Target, the DNA polymerase beta subunit from Desulfobacterales: MNISQKNLATYRETARKKENAAKEQIQYRYKKAWKTAYNLSKILKEEFHVTETFVFGSLGYLRPELFHMHSDIDIAVRGLDHKKYYSAVARLMDCDFEVDLIMMDFASNKLRQRIEKEGILL

Starting nanobody (VHH): DVQLVESGGGVVQPGGSLRLSCVASGYTVSKFTMGWYRQAPGKEREKVAHIFTDGVTLYADSAKGRFTISRDESKNTVYLQMNSLRPEDTAAYYCRARDERDNPKYWGQGTLVTVSS

The predicted pose of the binder on its target:
Amino acid sequence: MNISQKNLATYRETARKKENAAKEQIQYRYKKAWKTAYNLSKILKEEFHVTETFVFGSLGYLRPELFHMHSDIDIAVRGLDHKKYYSAVARLMDCDFEVDLIMMDFASNKLRQRIEKEGILL
Amino acid sequence: DVQLVESGGGVVQPGGSLRLSCVASGYTVSKFTMGWYRQAPGKEREKVAHIFTDGVTLYADSAKGRFTISRDESKNTVYLQMNSLRPEDTAAYYCRARDERDNPKYWGQGTLVTVSS
């Protein structure tokens, strides 16, 4: 079945508009994710007395093109009492993003080195 | 090579129950933090329940008292038992696995739950 030149042009225009709208939504979500990450870091420092907070993963690479609508906020910490880990996770669930919390002391050497090299200290 | 396949979704009346299953292959479910998430059409994905490697569970406020996450290591399966279902529970439900040590993340394809009369 052959699509006419006019119908094909219409499909391409519609696809371009949808793609641009999706990119704008992702950029907005990316900015919102950073605001959220700063707030969560404050909570971790003030309520759980962590000493360092890193943002890593797709948000922390500082590459908006790697961030998408399903991206999590990946946070790593030092100074969290391991007995309070689940309380911290539960506290961080009270936001619009899925937050993955990593204790640096329990991470693999490979992950720890990646976070120290590429993560953003808050 | 980690694959997660959800099943058990369907259409149910308000007040009804469903049990969702997430069968993992390529890895052992007890070595991951496993979770259930959901996304209704036009809405952002939201957290439902987590089960950690040591068996500790956490629930979103919307799920507490109604939903139970569990796992069966012999079947390499994680379950979400959903009771007292409401129309607002209508969503695609997704299983997620995360290795806390190396932080790779894996998602299933989803199973649809519709709660309507």
């Amino acid at each position: 079945m052959n699509i006419s030149q006019k119908n094909l042009a219409t499909y391409r225009e519609t696809a371009r508009k949808k793609e641009n709208a999706a990119k704008e939504q992702i950029q907005y979500r990316y900015k919102k994710a950073w605001k959220t990450a700063y707030n969560l870091s404050k909570i971790l420092k003030e309520e759980f007395h962590v000493t360092e907070t890193f943002v890593f993963g797709s948000l922390g690479y500082l590459r908006p093109e790697l961030f998408h609508m399903h991206s999590d906020i990946d946070i790593a910490v030092r100074g969290l009492d391991h007995k309070k880990y689940y309380s911290a996770v539960a506290r961080l669930m009270d936001c619009d993003f899925e937050v993955d919390l990593i204790m640096m002391d329990f991470a693999s050497n490979k992950l720890r080195q990646r976070i120290e090299k590429e993560g953003i200290l808050l | 090579d980690v694959q997660l396949v959800e099943s058990g979704g369907g259409v149910v009346q308000p007040g009804g129950s469903l049990r969702l299953s997430c069968v993992a292959s390529g890895y052992t479910v007890s070595k991951f933090t496993m979770g259930w998430y959901r996304q209704a059409p036009g809405k952002e994905r939201e957290k439902v329940a987590h089960i950690f490697t040591d068996g500790v569970t956490l629930y979103a406020d919307s799920a507490k008292g109604r939903f139970t996450i569990s796992r069966d290591e012999s079947k390499n399966t994680v379950y979400l038992q959903m009771n007292s279902l409401r129309p607002e529970d209508t969503a695609a439900y997704y299983c997620r696995a995360r290795d806390e040590r190396d932080n790779p993340k894996y998602w299933g394809q989803g199973t649809l739950v519709t709660v309507s009369s």

The site on the target includes an acidic cluster (D72, D74, E98 and D100), a largely hydrophobic helix face (Y85, Y86, V89, A90 and M93), and a region around F56, I102, S108 and L111. Numbering is sequential along each chain and follows no antibody scheme.

Every structure and outcome here is computed, so each verdict reflects a predicted interface and no laboratory measurement. Each mutant is compared with the parent, the best design so far.

What does R101I, in the binder's CDR3, do to predicted binding?

It makes little difference, and the parent stays. R101 forms a backbone-to-backbone hydrogen bond with target S108, which isoleucine keeps while also resting against that serine. Binder F52 loses its contact with target V89. The positive charge at 101 appears dispensable.

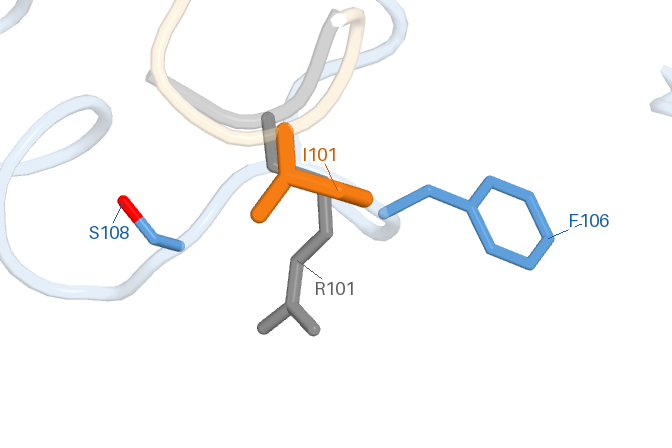
R101I beside target F106 and S108, with the old side chain in gray, the new one in orange and target residues in blue. Each close-up shows one of several predicted models, with close polar atoms joined by dashes; the text goes by what most predictions agree on, which may be fewer bonds.

How does the CDR3 mutation E100Q compare with the parent?

It ranks about the same and is not kept. The glutamate only grazes target Y85 and I102, whereas the neutral glutamine packs against both and hydrogen-bonds to Y85. Binder N103 loses its hydrogen bond to target D74, which may offset the gain.

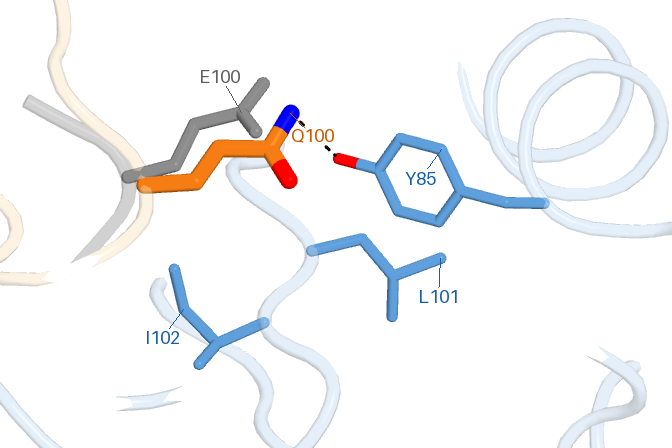
E100Q with target Y85, L101 and I102.

What happens when D102F puts an aromatic ring in CDR3?

Predicted binding is weaker. Binder D102 hydrogen-bonds to target S108, and a phenylalanine side chain cannot do so. The missing polar group or the added bulk may be responsible, but the mutant has no reliable pose to confirm either idea.

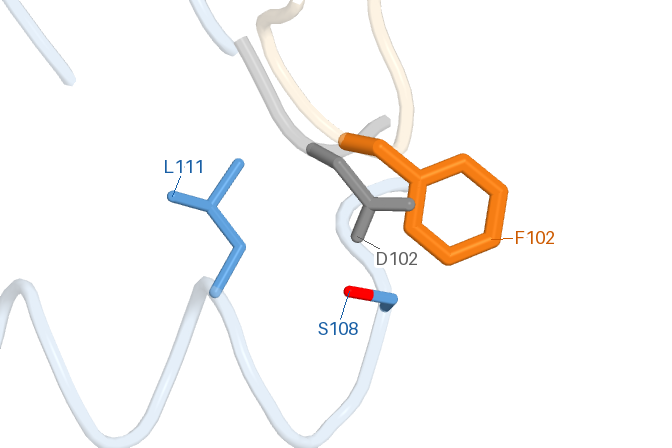
D102F near target S108 and L111.

Where does R98G, also in CDR3, rank?

It ranks lower. In the parent, R98 lies against target D100 and forms a salt bridge with it. The mutant cannot be placed with confidence, plausibly because glycine removes that charge pair and makes the loop more flexible.

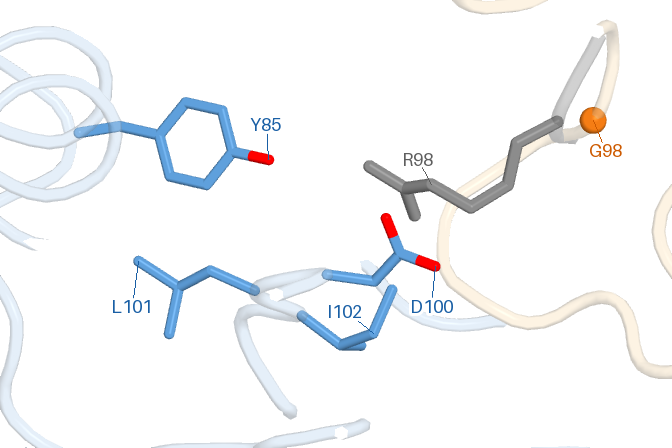
R98G laid onto the parent's pose, with target Y85, D100, L101 and I102.

How does the design respond to R96G at the base of CDR3?

The modelled interaction gets weaker. R96 forms salt bridges with target D72 and D100, and with glycine there the binding pose is uncertain. A long, positive side chain seems well suited to these neighbouring carboxylates.

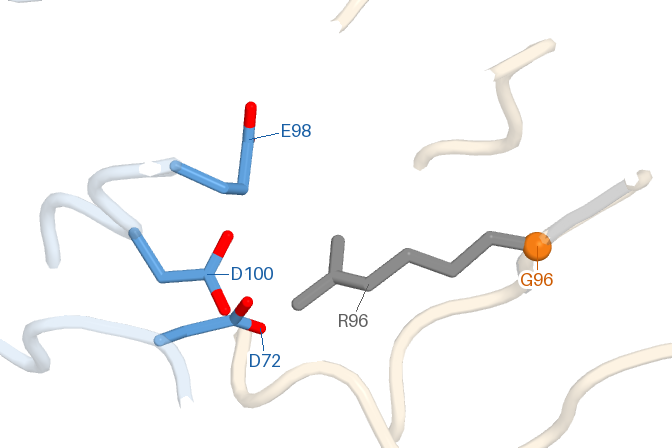
R96G laid onto the parent's pose, with target D72, E98 and D100.

What follows from R101S in CDR3?

This mutant is predicted to bind more weakly, and no dependable pose emerges. Serine could in principle keep the backbone bond to target S108, so that contact does not explain the result. Since isoleucine is tolerated, a larger side chain may help hold the loop in shape.

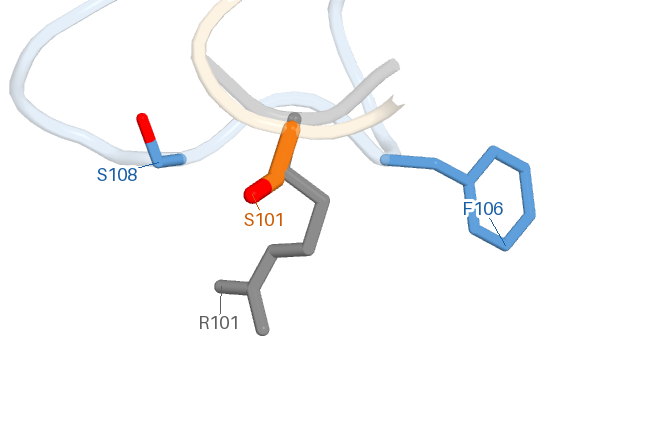
R101S beside target F106 and S108.

How does N103S, further along CDR3, fare?

It ranks below the parent. N103 hydrogen-bonds to target D74 and packs against target I102. Serine is also polar but may be too short to do both jobs, although the mutant's placement is too uncertain to tell.

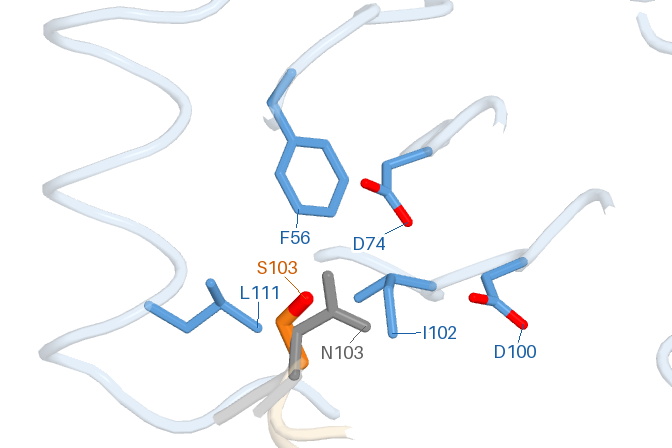
N103S among target F56, D74, D100, I102 and L111.

What is the effect of P104V in CDR3?

Predicted binding is far stronger, and this mutant becomes the parent. Neither proline nor valine makes steady contact with the target. Elsewhere, binder R98 gains a hydrogen bond to the backbone of target L101, while framework residue K47 loses its bonds to the backbone of target M93, C95 and F97. These shifts do not readily explain so large a gain. Releasing proline's backbone constraint may let CDR3 settle more favorably.

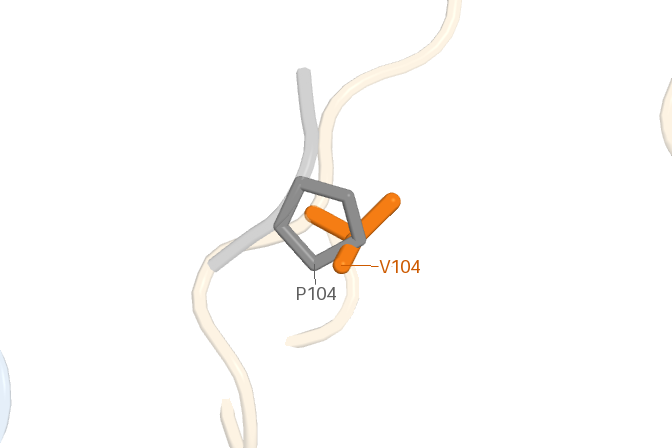
P104V, with no target residue close enough to be drawn.

With V104 in place, what does R101Q do in CDR3?

The ranking is essentially unchanged, so arginine stays. Glutamine keeps the backbone pairing with target S108 and adds another hydrogen bond from its own backbone to that residue. Binder D102 also regains a bond to S108, and binder K47 one to the backbone of target F97. Extra hydrogen bonds need not bring a better rank.

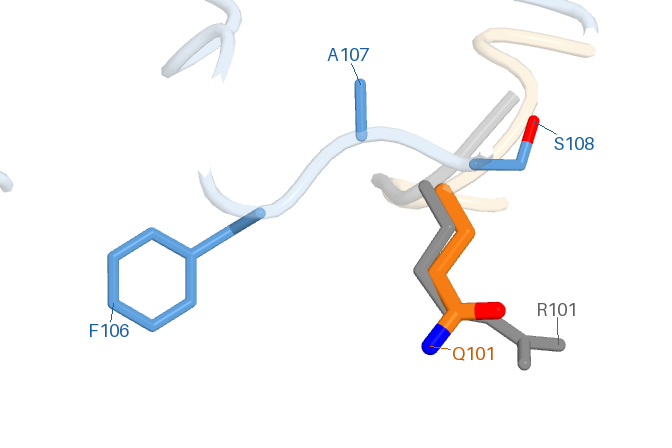
R101Q with target F106, A107 and S108.

How does L58Q in CDR2 affect the modelled interaction?

It weakens it. L58 sits against V89, A90 and M93 on the target helix. Glutamine keeps the A90 contact and hydrogen-bonds to the backbone of target Y86, but gives up V89 and M93. A polar amide appears to be a poor substitute for leucine on this hydrophobic surface.

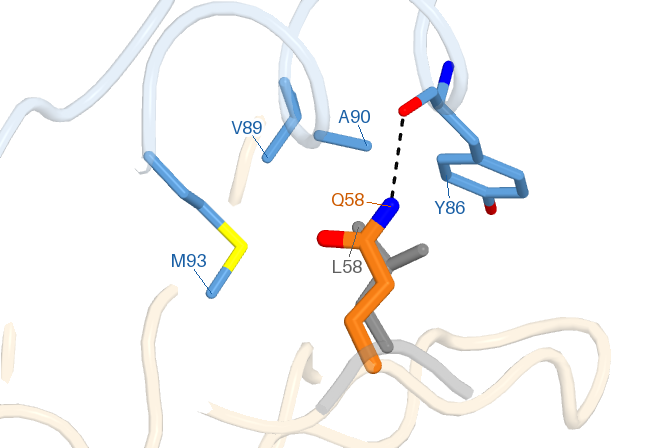
L58Q facing target Y86, V89, A90 and M93.

What comes of pairing two CDR3 mutations in R98A/R101G?

The mutant ranks far lower and has no trustworthy pose. Alanine cannot reproduce R98's salt bridge to target D100, and the parent's hydrogen bonds from R98 to target L101 and from R101 to target S108 can no longer be confirmed. Earlier mutants suggest that a small residue is costly at either position, so neither mutation can take the blame alone.

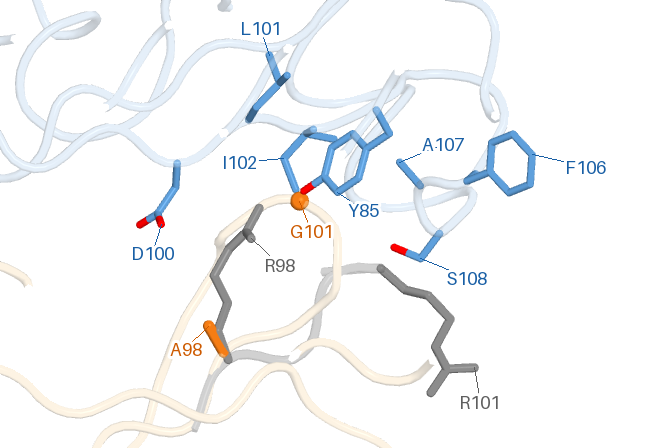
R98A/R101G laid onto the parent's pose, with target residues including D100, L101 and S108.

Where does R96H, at the start of CDR3, leave predicted binding?

It is far weaker. The arginine pairs with target D72 and D100, whereas the histidine mutant cannot be positioned reliably. Histidine is shorter and mostly uncharged at neutral pH. Together with R96G, this suggests that the position needs reach, positive charge or both.

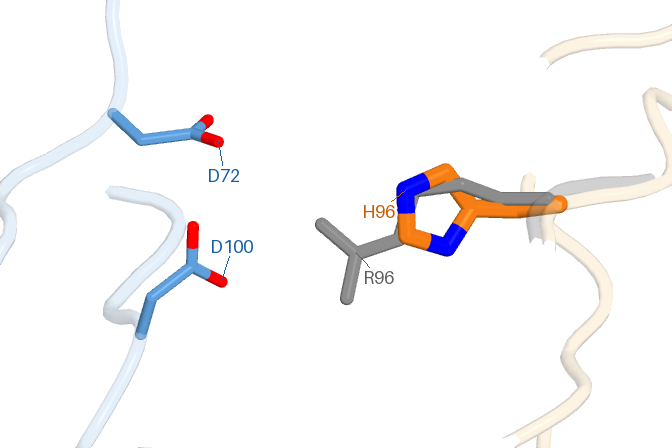
R96H with target D72 and D100.

How does the CDR3 double mutant R98T/N103D compare?

It is predicted to bind much more weakly, and its pose is unresolved. In the parent, R98 engages target D100 and L101, while N103 hydrogen-bonds to target D74 and packs against target F56 and I102. Removing a positive charge and adding a negative one probably works against the acidic cluster, but the two effects cannot be separated.

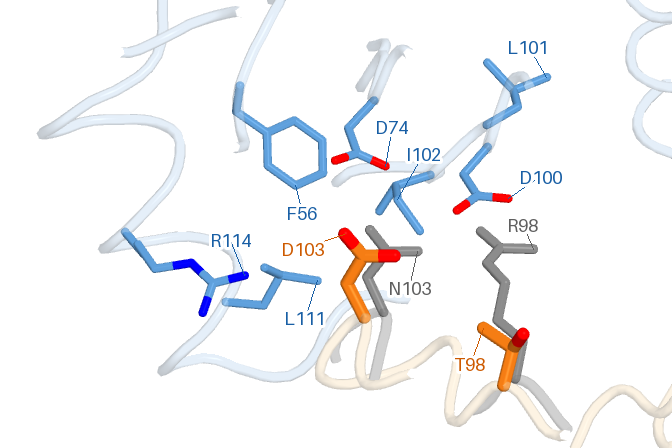
R98T/N103D with target residues including F56, D74, D100 and I102.

What does adding a hydroxyl through F52Y do in CDR2?

Predicted binding holds about level, and the parent is retained. Either ring packs against target Y86. Binder R98 trades its hydrogen bond to target L101 for one to target Y85, binder D102 gains one to target S108, and binder L58 loses contact with target M93. Both aromatic residues seem acceptable here.

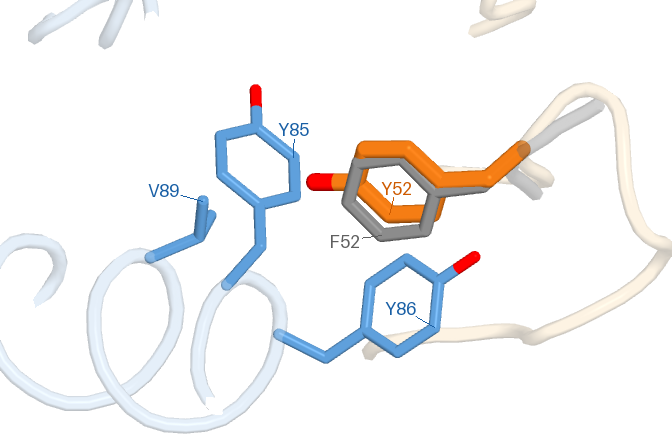
F52Y beside target Y85, Y86 and V89.

How does the CDR3 mutation D102T turn out?

It ranks higher and joins P104V in the new parent. In this background the aspartate only brushes target S108 and L111, and threonine does the same, so the contacts leave the gain unexplained. Given the earlier result for D102F, a small, uncharged polar residue may suit the position, perhaps by reducing negative charge near an acidic site without adding much bulk.

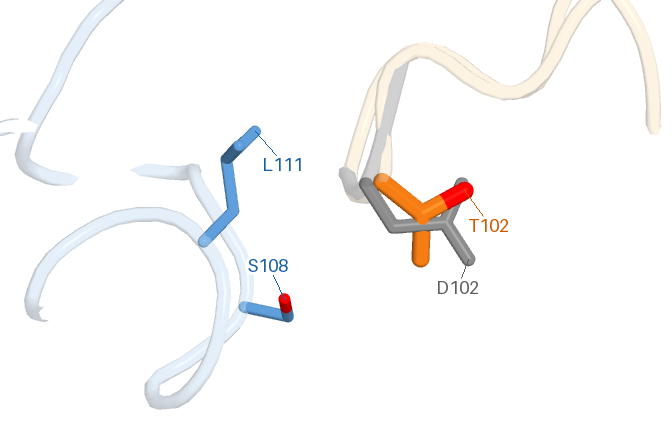
D102T near target S108 and L111.

What happens when T33V/E100P alters CDR1 and CDR3 together?

The modelled interaction gets stronger, and both mutations are carried forward. Binder position 33 has no steady target contact before or after. E100 lightly touches target Y85 and I102, and proline grazes only I102. Binder R98 loses its hydrogen bond to target L101, and binder K105 its packing against target D100. With no new contact to account for the gain, loop shape or the loss of a negative charge may contribute, and neither mutation can be credited alone.

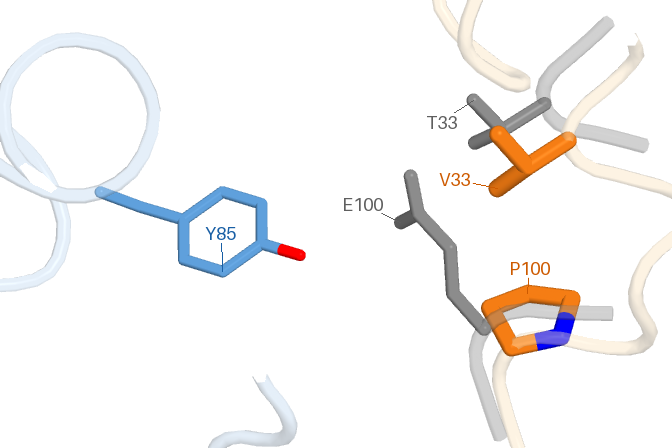
T33V/E100P with target Y85.

What does R98F in CDR3 do to this parent?

Predicted binding is far weaker. Phenylalanine packs against target D100 and I102 but cannot form the arginine's salt bridge to D100. Binder F52, N103 and K105 also gain packing, against target V89, L111 and D100 respectively. That this does not compensate suggests that charge is what matters at position 98, in line with the glycine, alanine and threonine mutants.

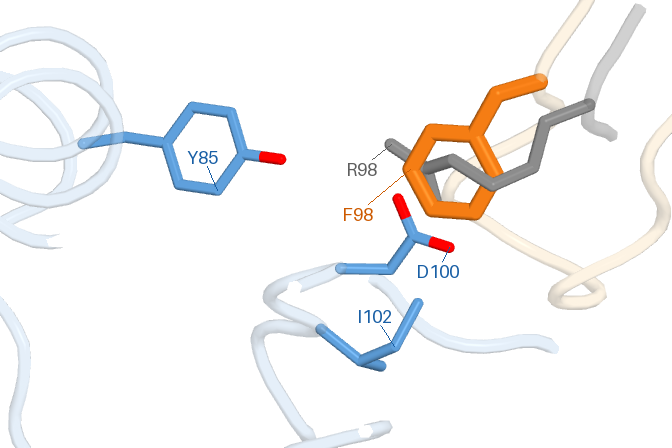
R98F with target Y85, D100 and I102.

The best design overall is T33V/E100P/D102T/P104V: DVQLVESGGGVVQPGGSLRLSCVASGYTVSKFVMGWYRQAPGKEREKVAHIFTDGVTLYADSAKGRFTISRDESKNTVYLQMNSLRPEDTAAYYCRARDPRTNVKYWGQGTLVTVSS

It ranks far higher than the starting nanobody, and its interface is predicted with moderate confidence.

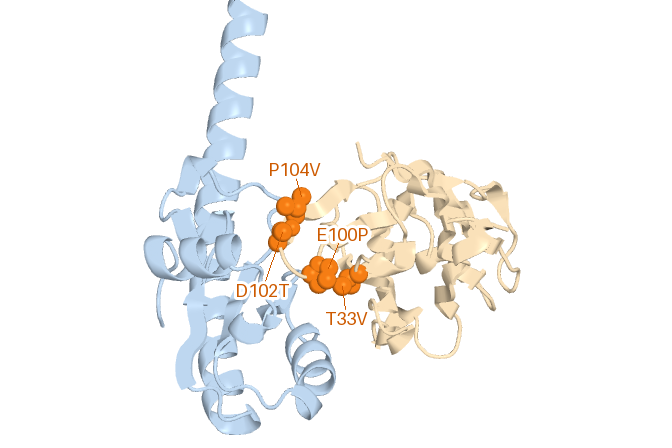
The whole final complex, with the target in pale blue, the binder in pale orange and the side chains that differ from the start as orange spheres.

Against this target, the predictions favor a CDR3 that brings long, positive side chains to the acidic cluster. Binder R96 pairs with target D72 and D100, binder R98 with D100, and binder K105 with D72, D74 and D100. Every mutant that replaces R96 or R98 ranks lower, while the case for K105 rests on its contacts alone. A neutral amide is favored at binder N103, which hydrogen-bonds to target D74 and lies against target F56 and I102.

On the helix, the predictions favor hydrophobic cover from CDR2: leucine at binder position 58 against target V89 and M93, and phenylalanine or tyrosine at 52 against target Y86. Binder D54 and V56 also meet Y86. In the binder framework, Y37 and K47 contact target E98, and E44 forms a salt bridge with target R29, though these supporting positions are untested.

The predicted gains come from positions that touch the target lightly or not at all: valine at binder 104, threonine at 102, and valine at 33 together with proline at 100. Binder position 101 meets target S108 mainly through its backbone and accepts arginine, isoleucine or glutamine. The predictions favor keeping these features while avoiding serine at 101 or 103, a bulky ring at 102, a polar amide at 58 and, above all, the loss of arginine at 96 or 98.